The target is a bacterial protein designated colicin, or possibly one domain of it: MIENKKKLPDWLRLCASLALLGEIYPNIRMVALKLVNKTLILRYYLDREPTEYDFDSIEVVEMEISSLTTRDEILHSNVECLYSNLPIGKLDYLDGAIYARREYNN

The starting binder is an antibody Fv: VH: DVQLVESGGGLVQPGGSRKLSCSASGFTLSKYSMHWVRQAPEKGLEWVAYISKVRDPTYYADTVKGRFTISRDDPKNTLFLQMTSLRSEDTAMYYCVREIRISNDKVMDFWGQGTTLTVSS VL: DIVMTQATSSVPVTPGESVSISCRSSKSIDPEYANRNFYWFLQRPGQSPQLLIYRASTRFSGVPDRFSGSGSGTAFTLTISRLEAEDVGVYYCMQSLPGQYTFGAGTKLELK

Here is the predicted structure of the unmutated complex.
């Protein structure tokens, strides 16, 4: 089966999932990743404007991913926290989401 | 006032060792990621090392990896660069540089005055 | 890994004119990420470097509006309109990556 989307490597999906253990909190709506040319992009979509807590929290996850990977796998990374009130299905999940909050809309 | 004061440079023979210090004042060093950046005489800027405000990880330029170690002593508000196996191409002015966050961006907002290391026989 | 190329090493200038400085990155990455990881610095004679532009086009606090950055992807430009004598010095581009921070070789602005 051929997919329309960029594919997040299995090793990165596993490393990122491990790095997120114990790090998810209620304000995180989605955690999305992109990997291109050994550059990792780690994105949180939040249900409020980002604060210093959010940036500190995402940096812990970035550090955990770095500790589980090599320079041949990831050479550069960047983190971002974004507020969005868009429906979760309309959020740009980059190369793949590794966490999505269950949301109830009416 | 924010200050970064580098020290510990001077003349060193090839193959020697030296530890540079950067004393911070006007802010709490442990709350910021820090860099060392160097500039060889009449040359451009070269990034050397980085230490995250979240104690690990540390990162090094390929030109110094395995020879240099960045560290800090948070109670003393001091950043260090331990250098070993020094080569003539390590001759440079060494700057201590602070990094701050502005929203989703990180910037090198404050640079010290530098300390000169000369590696020569 | 990343090479930042400033093709012009020196530019003679006259106060009041506009000048542009170019920088190219050897890696093609998502333009949004390229911009977010791209900076301009100025080192005036005898001084430490100072930040001018971050996120490719955003002026750092205290930087006059005659400085503007543009570009994306692998090609970036710093433009100085109505240049002042104090703007002489060496301009460096940089792309910041965790574990890899790479400066260009610099472009020197000097009075004619």
């Amino acid at each position: 089966m051929i997919e329309n989307k960029k594919k997040l490597p299995d090793w990165l999906r596993l490393c990122a999932s491990l790095a997120l253990l114990g790090e998810i909190y209620p304000n995180i709506r989605m955690v999305a990743l992109k990997l291109v040319n050994k550059t990792l992009i780690l994105r949180y979509y939040l249900d409020r404007e980002p604060t210093e807590y959010d940036f500190d929290s995402i940096e812990v996850v970035e550090m955990e991913i770095s500790s589980l990977t090599t320079r041949d796998e990831i050479l550069h990374s960047n983190v971002e926290c974004l507020y969005s009130n868009l429906p979760i299905g309309k959020l740009d999940y980059l190369d793949g989401a590794i966490y999505a909050r269950r949301e109830y809309n009416n | 006032d924010v200050q970064l004061v580098e020290s510990g440079g001077g003349l060193v023979q090839p193959g020697g060792s030296r530890k540079l210090s950067c004393s911070a004042s006007g802010f709490t060093l442990s709350k910021y990621s820090m860099h060392w950046v160097r500039q060889a005489p009449e040359k451009g800027l070269e990034w050397v090392a980085y230490i995250s405000k979240v104690r690990d990880p540390t990162y090094y330029a390929d030109t110094v990896k395995g020879r240099f170690t960045i560290s800090r002593d948070d109670p003393k508000n001091t950043l260090f660069l331990q250098m070993t196996s020094l080569r003539s191409e390590d001759t440079a002015m060494y700057y201590c540089v602070r990094e701050i966050r502005i929203s989703n961006d990180k910037v090198m907002d404050f640079w010290g005055q530098g300390t000169t290391l000369t590696v020569s026989s | 890994d990343i090479v930042m190329t400033q093709a012009t090493s020196s530019v003679p200038v006259t106060p009041g004119e506009s000048v542009s400085i170019s920088c190219r990155s050897s890696k093609s990455i998502d333009p949004e990420y390229a911009n977010r990881n791209f900076y301009w610095f100025l080192q005036r004679p005898g001084q430490s470097p100072q930040l001018l532009i971050y996120r490719a086009s955003t002026r750092f606090s205290g930087v006059p509006d005659r400085f503007s950055g543009s570009g994306s992807g692998t090609a970036f430009t710093l433009t100085i309109s109505r240049l002042e004598a104090e703007d002489v010095g060496v301009y460096y581009c940089m792309q910041s990556l965790p574990g890899q921070y790479t400066f260009g070789a610099g472009t020197k602005l000097e009075l004619k």

The site spans a helical face, where target Phe55 and Met63 lie among acidic residues, and strands bearing Val36, Ile41, His76 and Glu80. Binder residues always carry VH or VL here, and unprefixed residues belong to the target. Numbering is sequential along each chain.

Initially, VH Lys53, VH Arg101 and VH Lys106 form salt bridges with Glu59, while VH Asn104 hydrogen-bonds to the Cys81 backbone. On the strands, VL Asp30 pairs with Lys34 and VL Arg36 with Glu80. Every structure and outcome described here is computed rather than measured.

The first candidate, VL p.Asn37Phe/p.Leu97Phe/p.Pro98Phe, is far superior to the start by the score. In CDR-L1, VL Phe37 packs against Asn78, which the asparagine only grazed. In CDR-L3, both positions leave His76: VL Phe97 meets Val36 and makes a backbone hydrogen bond with Thr39, and VL Phe98 rests on target Asn37. The pose shifts, bringing VH Tyr59 onto Leu75 and His76. The rings plausibly cover the strands better, though none can be credited alone. This becomes the parent sequence.

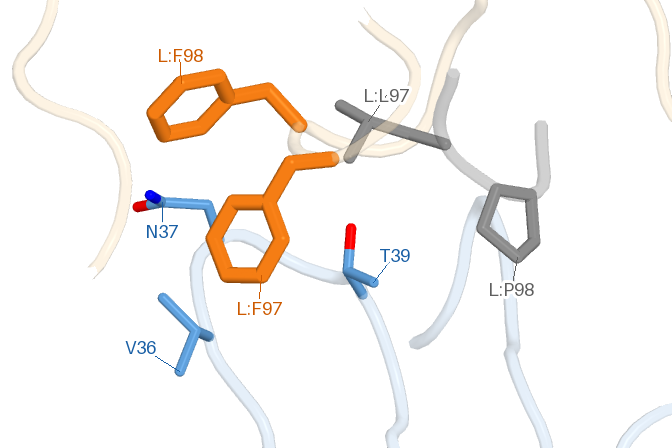
VL p.Leu97Phe/p.Pro98Phe beside target Val36, Asn37 and Thr39 (blue), with the old side chains (gray) overlaid on the new (orange). Each close-up shows one of several predicted models, with close polar atoms joined by dashes; the discussion ignores those that don't recur across predictions.

VH p.Tyr59His with VL p.Phe37Leu/p.Gly99Leu is far inferior to the parent sequence by the score. VH His59 loses the tyrosine's packing, VL Leu37 moves from Asn78 to His76, and VL Leu99 gives up glycine's backbone bond to Thr39 without finding a stable partner. Shrinking two aromatic side chains may underlie the accompanying shift in pose.

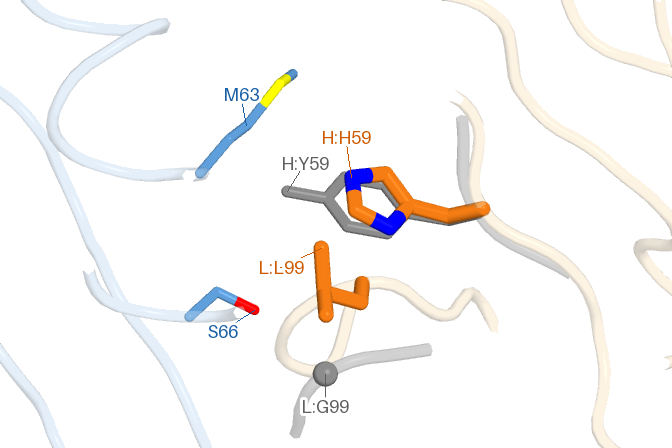
VH p.Tyr59His and VL p.Gly99Leu, with target Met63 and Ser66.

By the score, VH p.Lys53Thr with VL p.Phe97Leu/p.Tyr101Phe is greatly inferior. Threonine cannot replace the lysine's salt bridge to Glu59, and VL Leu97 lets go of Val36 and Thr39. Lacking a hydroxyl, VL Phe101 loses the hydrogen bond to His76 and most of the packing there. CDR-L1 also loses its salt bridges to Lys34.

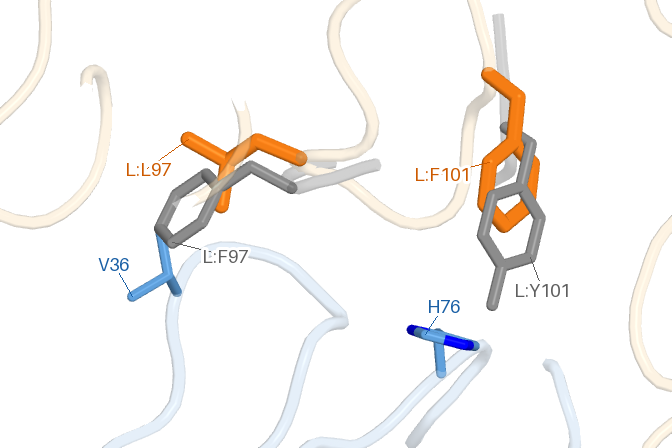
VL p.Phe97Leu/p.Tyr101Phe, with target Val36 and His76.

Combining VH p.Pro57Tyr/p.Asn104Ile with VL p.Phe37Tyr gives a far inferior candidate. VH Tyr57 trades Ser66 for Met63 and Glu64, but VH Ile104 keeps only Phe55, having no polar side chain to offer the Cys81 backbone. VL Tyr37 merely brushes His76 and Asn78 in a shifted pose. The new helix contacts apparently cannot offset these losses.

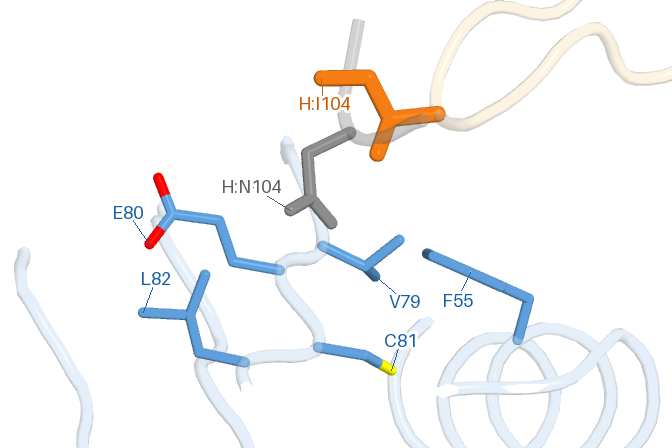
VH p.Asn104Ile among target Phe55, Glu80 and Cys81.

The CDR-H3 pair VH p.Arg101Phe/p.Asn104Lys proves far inferior by the score. In the parent sequence, both residues lie against Phe55, with the arginine also pairing with Glu52 and the asparagine bonding to Cys81. No reliable pose emerges for the candidate, so blaming the loss of these polar anchors is an inference.

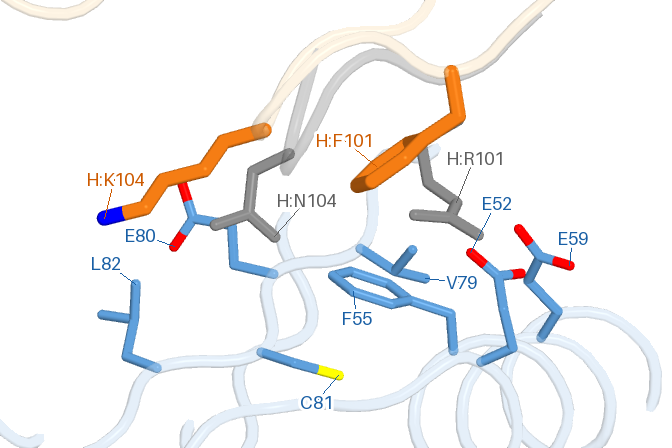
VH p.Arg101Phe/p.Asn104Lys laid onto the parent pose, near target Glu52, Phe55 and Cys81.

VH p.Ser103Thr with VL p.Tyr33His/p.Gly99Val is about level with the parent sequence, which is retained. VL His33 bonds to Glu80 in place of the tyrosine's contacts with Lys34 and Arg43. VL Val99 exchanges the Thr39 backbone bond for packing against Leu75 and His76, while VH Thr103, like serine, only skims Phe55. Gains and losses seem to cancel.

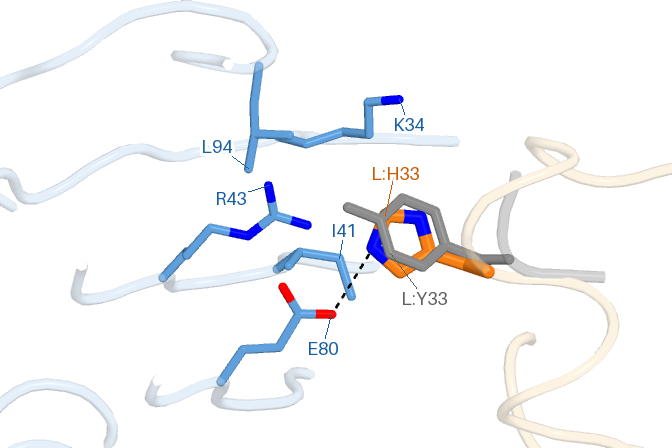
VL p.Tyr33His among target Lys34, Arg43 and Glu80.

The candidate carrying VH p.Ser103Gly and VL p.Phe98Gln/p.Gly99Asn is far inferior by the score. It removes the ring that rested on target Asn37 and the glycine that bonded to Thr39. A more polar CDR-L3 may suit the strands poorly, but the predicted placement is too uncertain to show new contacts.

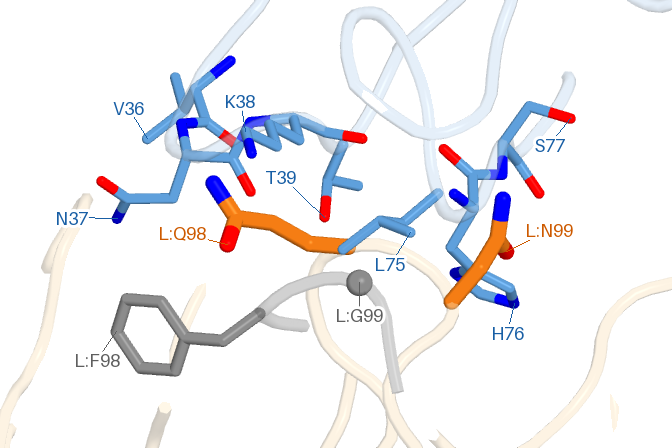
VL p.Phe98Gln/p.Gly99Asn laid onto the parent pose, near target Asn37, Thr39 and His76.

VH p.Tyr59Phe/p.Arg101Gly with VL p.Phe98Ser is also greatly inferior. VH Phe59 retains a ring, but glycine has no side chain to reach Glu52 or Phe55, and serine offers target Asn37 little surface. With no dependable pose, the contacts cannot apportion the damage.

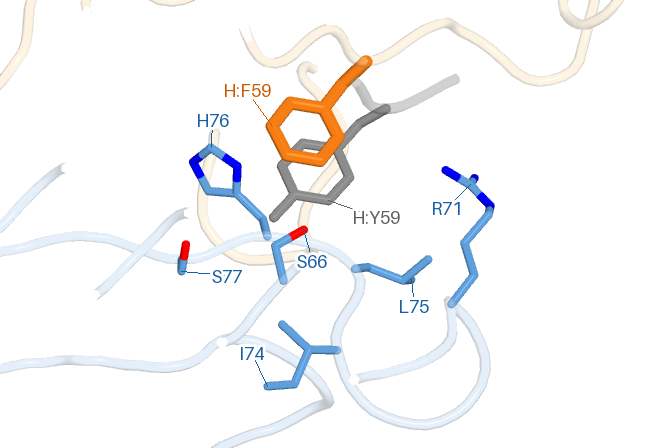
VH p.Tyr59Phe near target Arg71, Leu75 and His76.

By the score, VH p.Arg101Trp with VL p.Asp30Asn/p.Phe97Ser is far inferior. The tryptophan spreads over Phe55, Glu59 and Val79, but the salt bridge to Glu52 disappears. Neutral VL Asn30 leaves Lys34 for Val36, and VL Ser97 scarcely reaches the target. The binder adopts a different pose, suggesting that the charge pairs and ring helped to orient it.

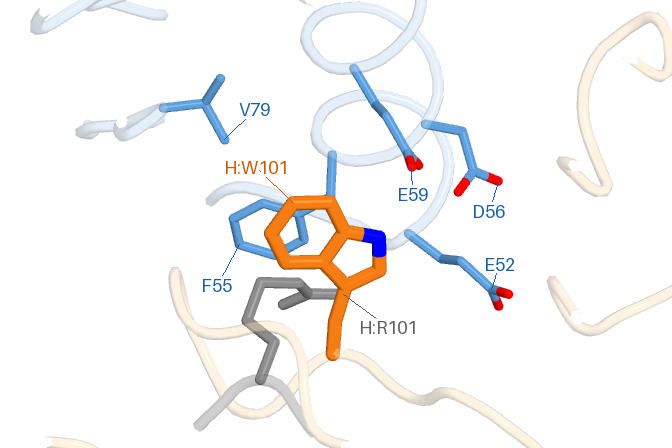
VH p.Arg101Trp among target Glu52, Phe55, Glu59 and Val79.

Next, VH p.Val54Ile/p.Asn104Tyr with VL p.Tyr101Asn comes out far inferior. These mutations enlarge the residue on Met63, replace the compact amide beside Cys81 with a bulky ring, and take a ring away from His76. Crowding in CDR-H3 is possible, although there is no trustworthy pose to confirm it.

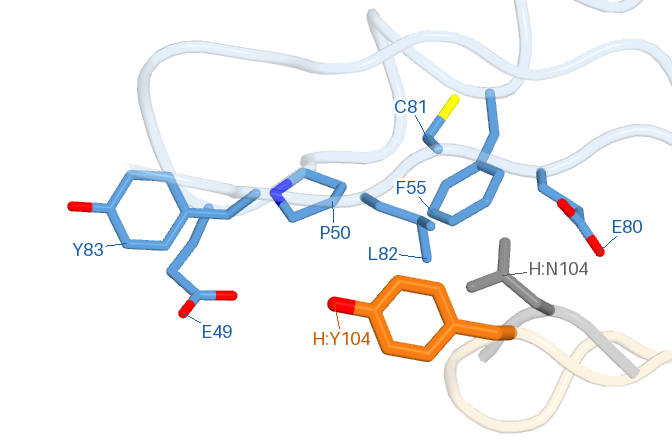
VH p.Asn104Tyr near target Phe55, Glu80 and Cys81.

VH p.Ser103Gly with VL p.Phe37Asn/p.Phe98Gln is inferior by a wide margin. Hydrogen bonds replace aromatic packing, with VL Asn37 bonding to Asn78 and VL Gln98 to Ser77, while VH Gly103 stays peripheral. The pose shifts and VH Tyr59 leaves His76. Polar groups must shed water to pair, which may be why the new bonds compensate poorly.

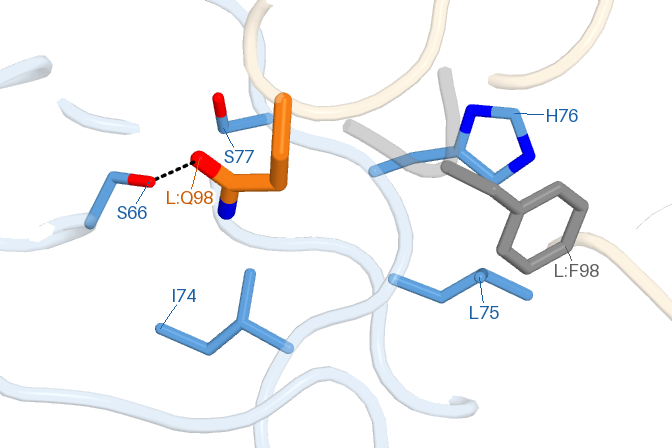
VL p.Phe98Gln near target His76 and Ser77, with the old binder laid onto the new pose.

VH p.Tyr59Trp with VL p.Gln100Pro is superior by the score. The larger CDR-H2 ring lies against His76 and Ser77, where tyrosine met Leu75 and His76. VL position 100 has no lasting target contact before or after, but proline may stiffen CDR-L3, where VL Phe97 now also covers Thr39 and Ile41. Either mutation could be responsible, and the gain comes despite some lost polar contacts. Both enter the parent sequence.

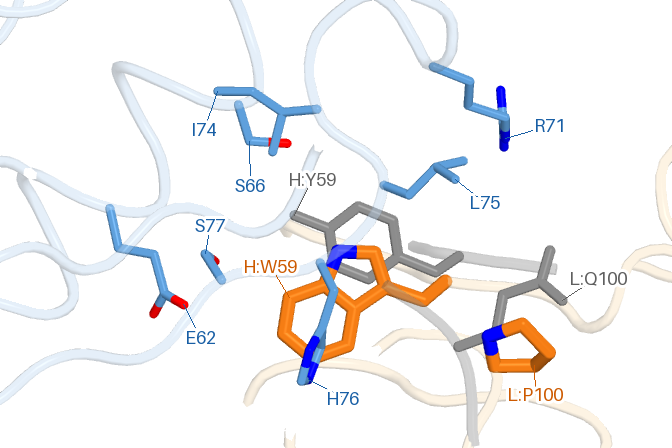
VH p.Tyr59Trp and VL p.Gln100Pro, with target Leu75, His76 and Ser77.

Changing CDR-H3 through VH p.Ser103Ile/p.Asn104Lys/p.Lys106Asn yields a far inferior candidate. It removes both the amide that bonded to Cys81 and a lysine that paired with Glu59. Moving the positive charge along the loop appears to be no substitute, though the complex cannot be placed with confidence.

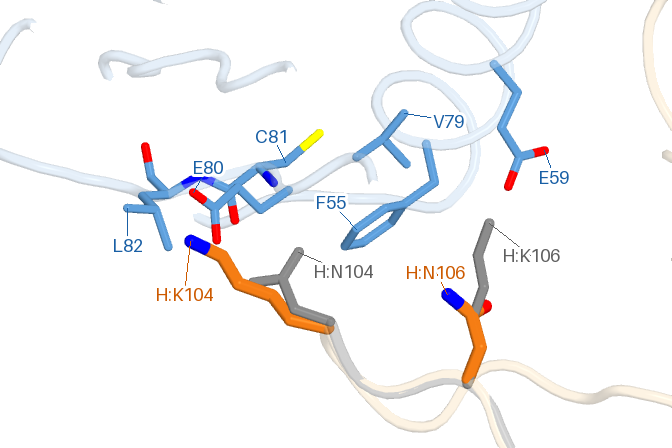
VH p.Asn104Lys/p.Lys106Asn laid onto the parent pose, near target Phe55, Glu59 and Cys81.

VH p.Lys53Asn/p.Ser103Leu with VL p.Tyr101Asn is inferior by the score. VH Asn53 hardly reaches Glu59, whereas lysine paired with it and with Asp56. VL Asn101 surrenders the tyrosine's bond and packing at His76, and VH Trp59 leaves that residue too. VH Leu103 gains nothing at Phe55. Both asparagines may simply be too short.

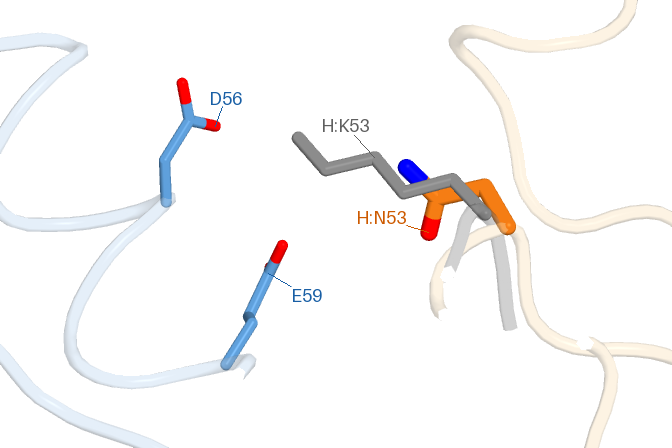
VH p.Lys53Asn beside target Asp56 and Glu59.

The candidate with VH p.Pro57Gln/p.Ser103Asn and VL p.Phe97Leu is far inferior. VL Leu97 makes a backbone bond with Thr39 but loses the ring's packing across Val36, Thr39 and Ile41. VH Gln57 loosens the contact with Ser66, and VH Asn103 remains marginal. Leucine's repeated loss of Val36 suggests that this patch needs a broad ring as well as hydrophobicity.

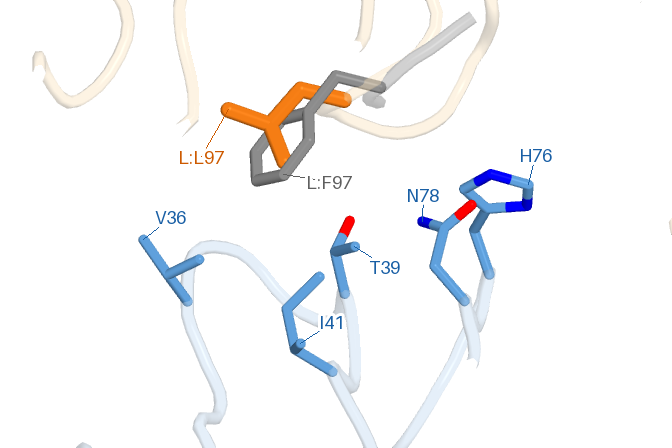
VL p.Phe97Leu near target Val36, Thr39 and Ile41.

By the score, VH p.Asn104Glu with VL p.Asp30Pro is greatly inferior. The glutamate loses the Cys81 bond and close packing with Phe55 and Glu80; it cannot donate a hydrogen bond and may be repelled by Glu80. VL Pro30 touches Val36 but forfeits the salt bridge to Lys34.

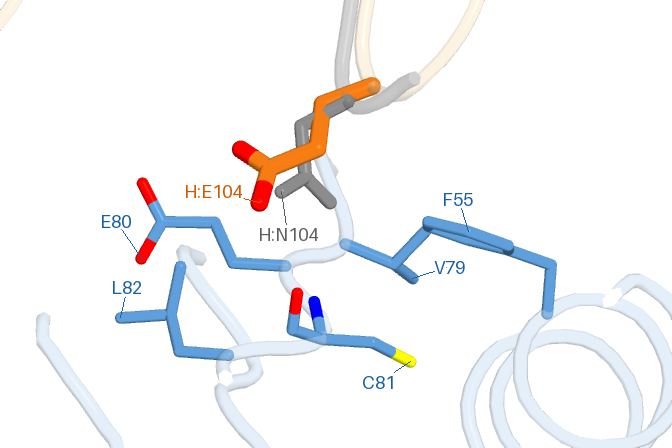
VH p.Asn104Glu among target Phe55, Glu80, Cys81 and Leu82.

VH p.Lys53His with VL p.Arg36Lys/p.Gly99Leu proves superior by the score. VL Leu99 settles against Leu75 and His76, where glycine offered little. VH His53 replaces the lysine's salt bridges with a hydrogen bond to Glu59, and VL Lys36 lies against Glu80 without arginine's salt bridge. Nearby in CDR-H2, VH Arg55 gains one with Glu64. The added nonpolar contact may help, but the same leucine found no partner in the second candidate, so its value probably depends on its surroundings. All three mutations join the parent sequence.

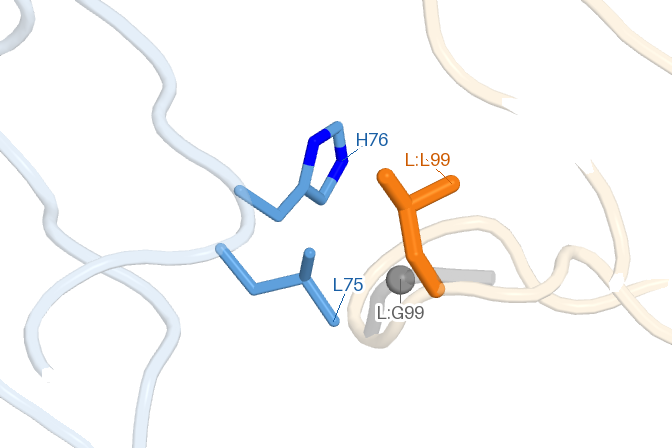
VL p.Gly99Leu beside target Leu75 and His76.

VH p.Ser103Tyr with VL p.Lys36Tyr/p.Leu99Gly is far inferior by the score. VH Tyr103 gains packing against Pro50 and Phe55, but VL Tyr36 only grazes Glu80, and VL Gly99 largely releases Leu75 and His76. The new contact seems unable to repay what is lost on the strands.

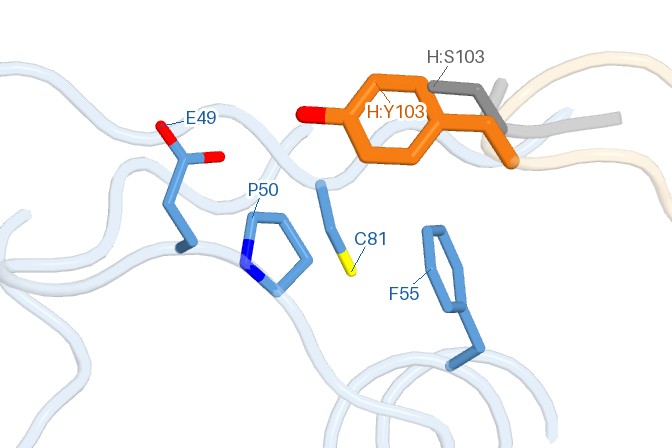
VH p.Ser103Tyr near target Pro50 and Phe55.

The best design overall, far superior to the start by the score and with a confidently predicted interface, carries VH p.Lys53His/p.Tyr59Trp and VL p.Arg36Lys/p.Asn37Phe/p.Leu97Phe/p.Pro98Phe/p.Gly99Leu/p.Gln100Pro.

Its sequence is: VH: DVQLVESGGGLVQPGGSRKLSCSASGFTLSKYSMHWVRQAPEKGLEWVAYISHVRDPTWYADTVKGRFTISRDDPKNTLFLQMTSLRSEDTAMYYCVREIRISNDKVMDFWGQGTTLTVSS VL: DIVMTQATSSVPVTPGESVSISCRSSKSIDPEYANKFFYWFLQRPGQSPQLLIYRASTRFSGVPDRFSGSGSGTAFTLTISRLEAEDVGVYYCMQSFFLPYTFGAGTKLELK

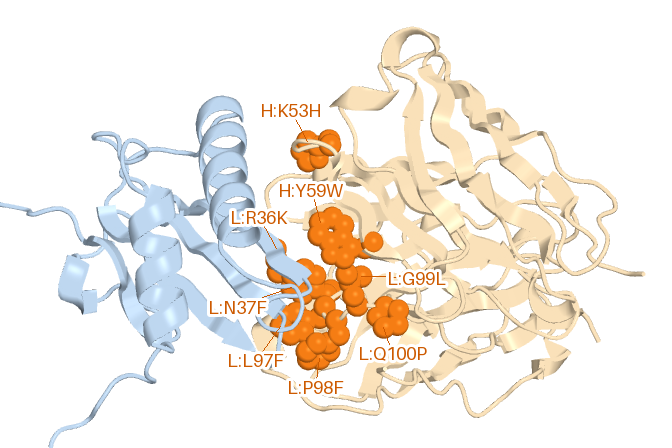
The whole final complex, with the target pale blue, the binder pale orange and side chains that differ from the start as orange spheres.

Against this target, the predictions favor aromatic and nonpolar coverage of the strands. That means phenylalanines at VL 37, 97 and 98 over Val36, Thr39, Ile41 and Asn78, with VL Leu99, VL Tyr101 and VH Trp59 gathered around Arg71, Leu75 and His76. VL Pro100 may support this arrangement indirectly.

They also favor keeping well-placed polar groups: VH Asn104 at the Cys81 backbone, VH Arg101 at Glu52 and Phe55, and VL Asp30 opposite Lys34. VH 53 suits a lysine or histidine able to reach Glu59, and VL 36 a basic side chain beside Glu80.

The predictions disfavor replacing VH Asn104 or VH Arg101, neutralizing VL Asp30, and trading the strand-facing phenylalanines for smaller or polar residues. No candidate altered at VH 103 improves on its parent sequence. Because every candidate combines mutations, these preferences for single positions remain inferences from recurring patterns.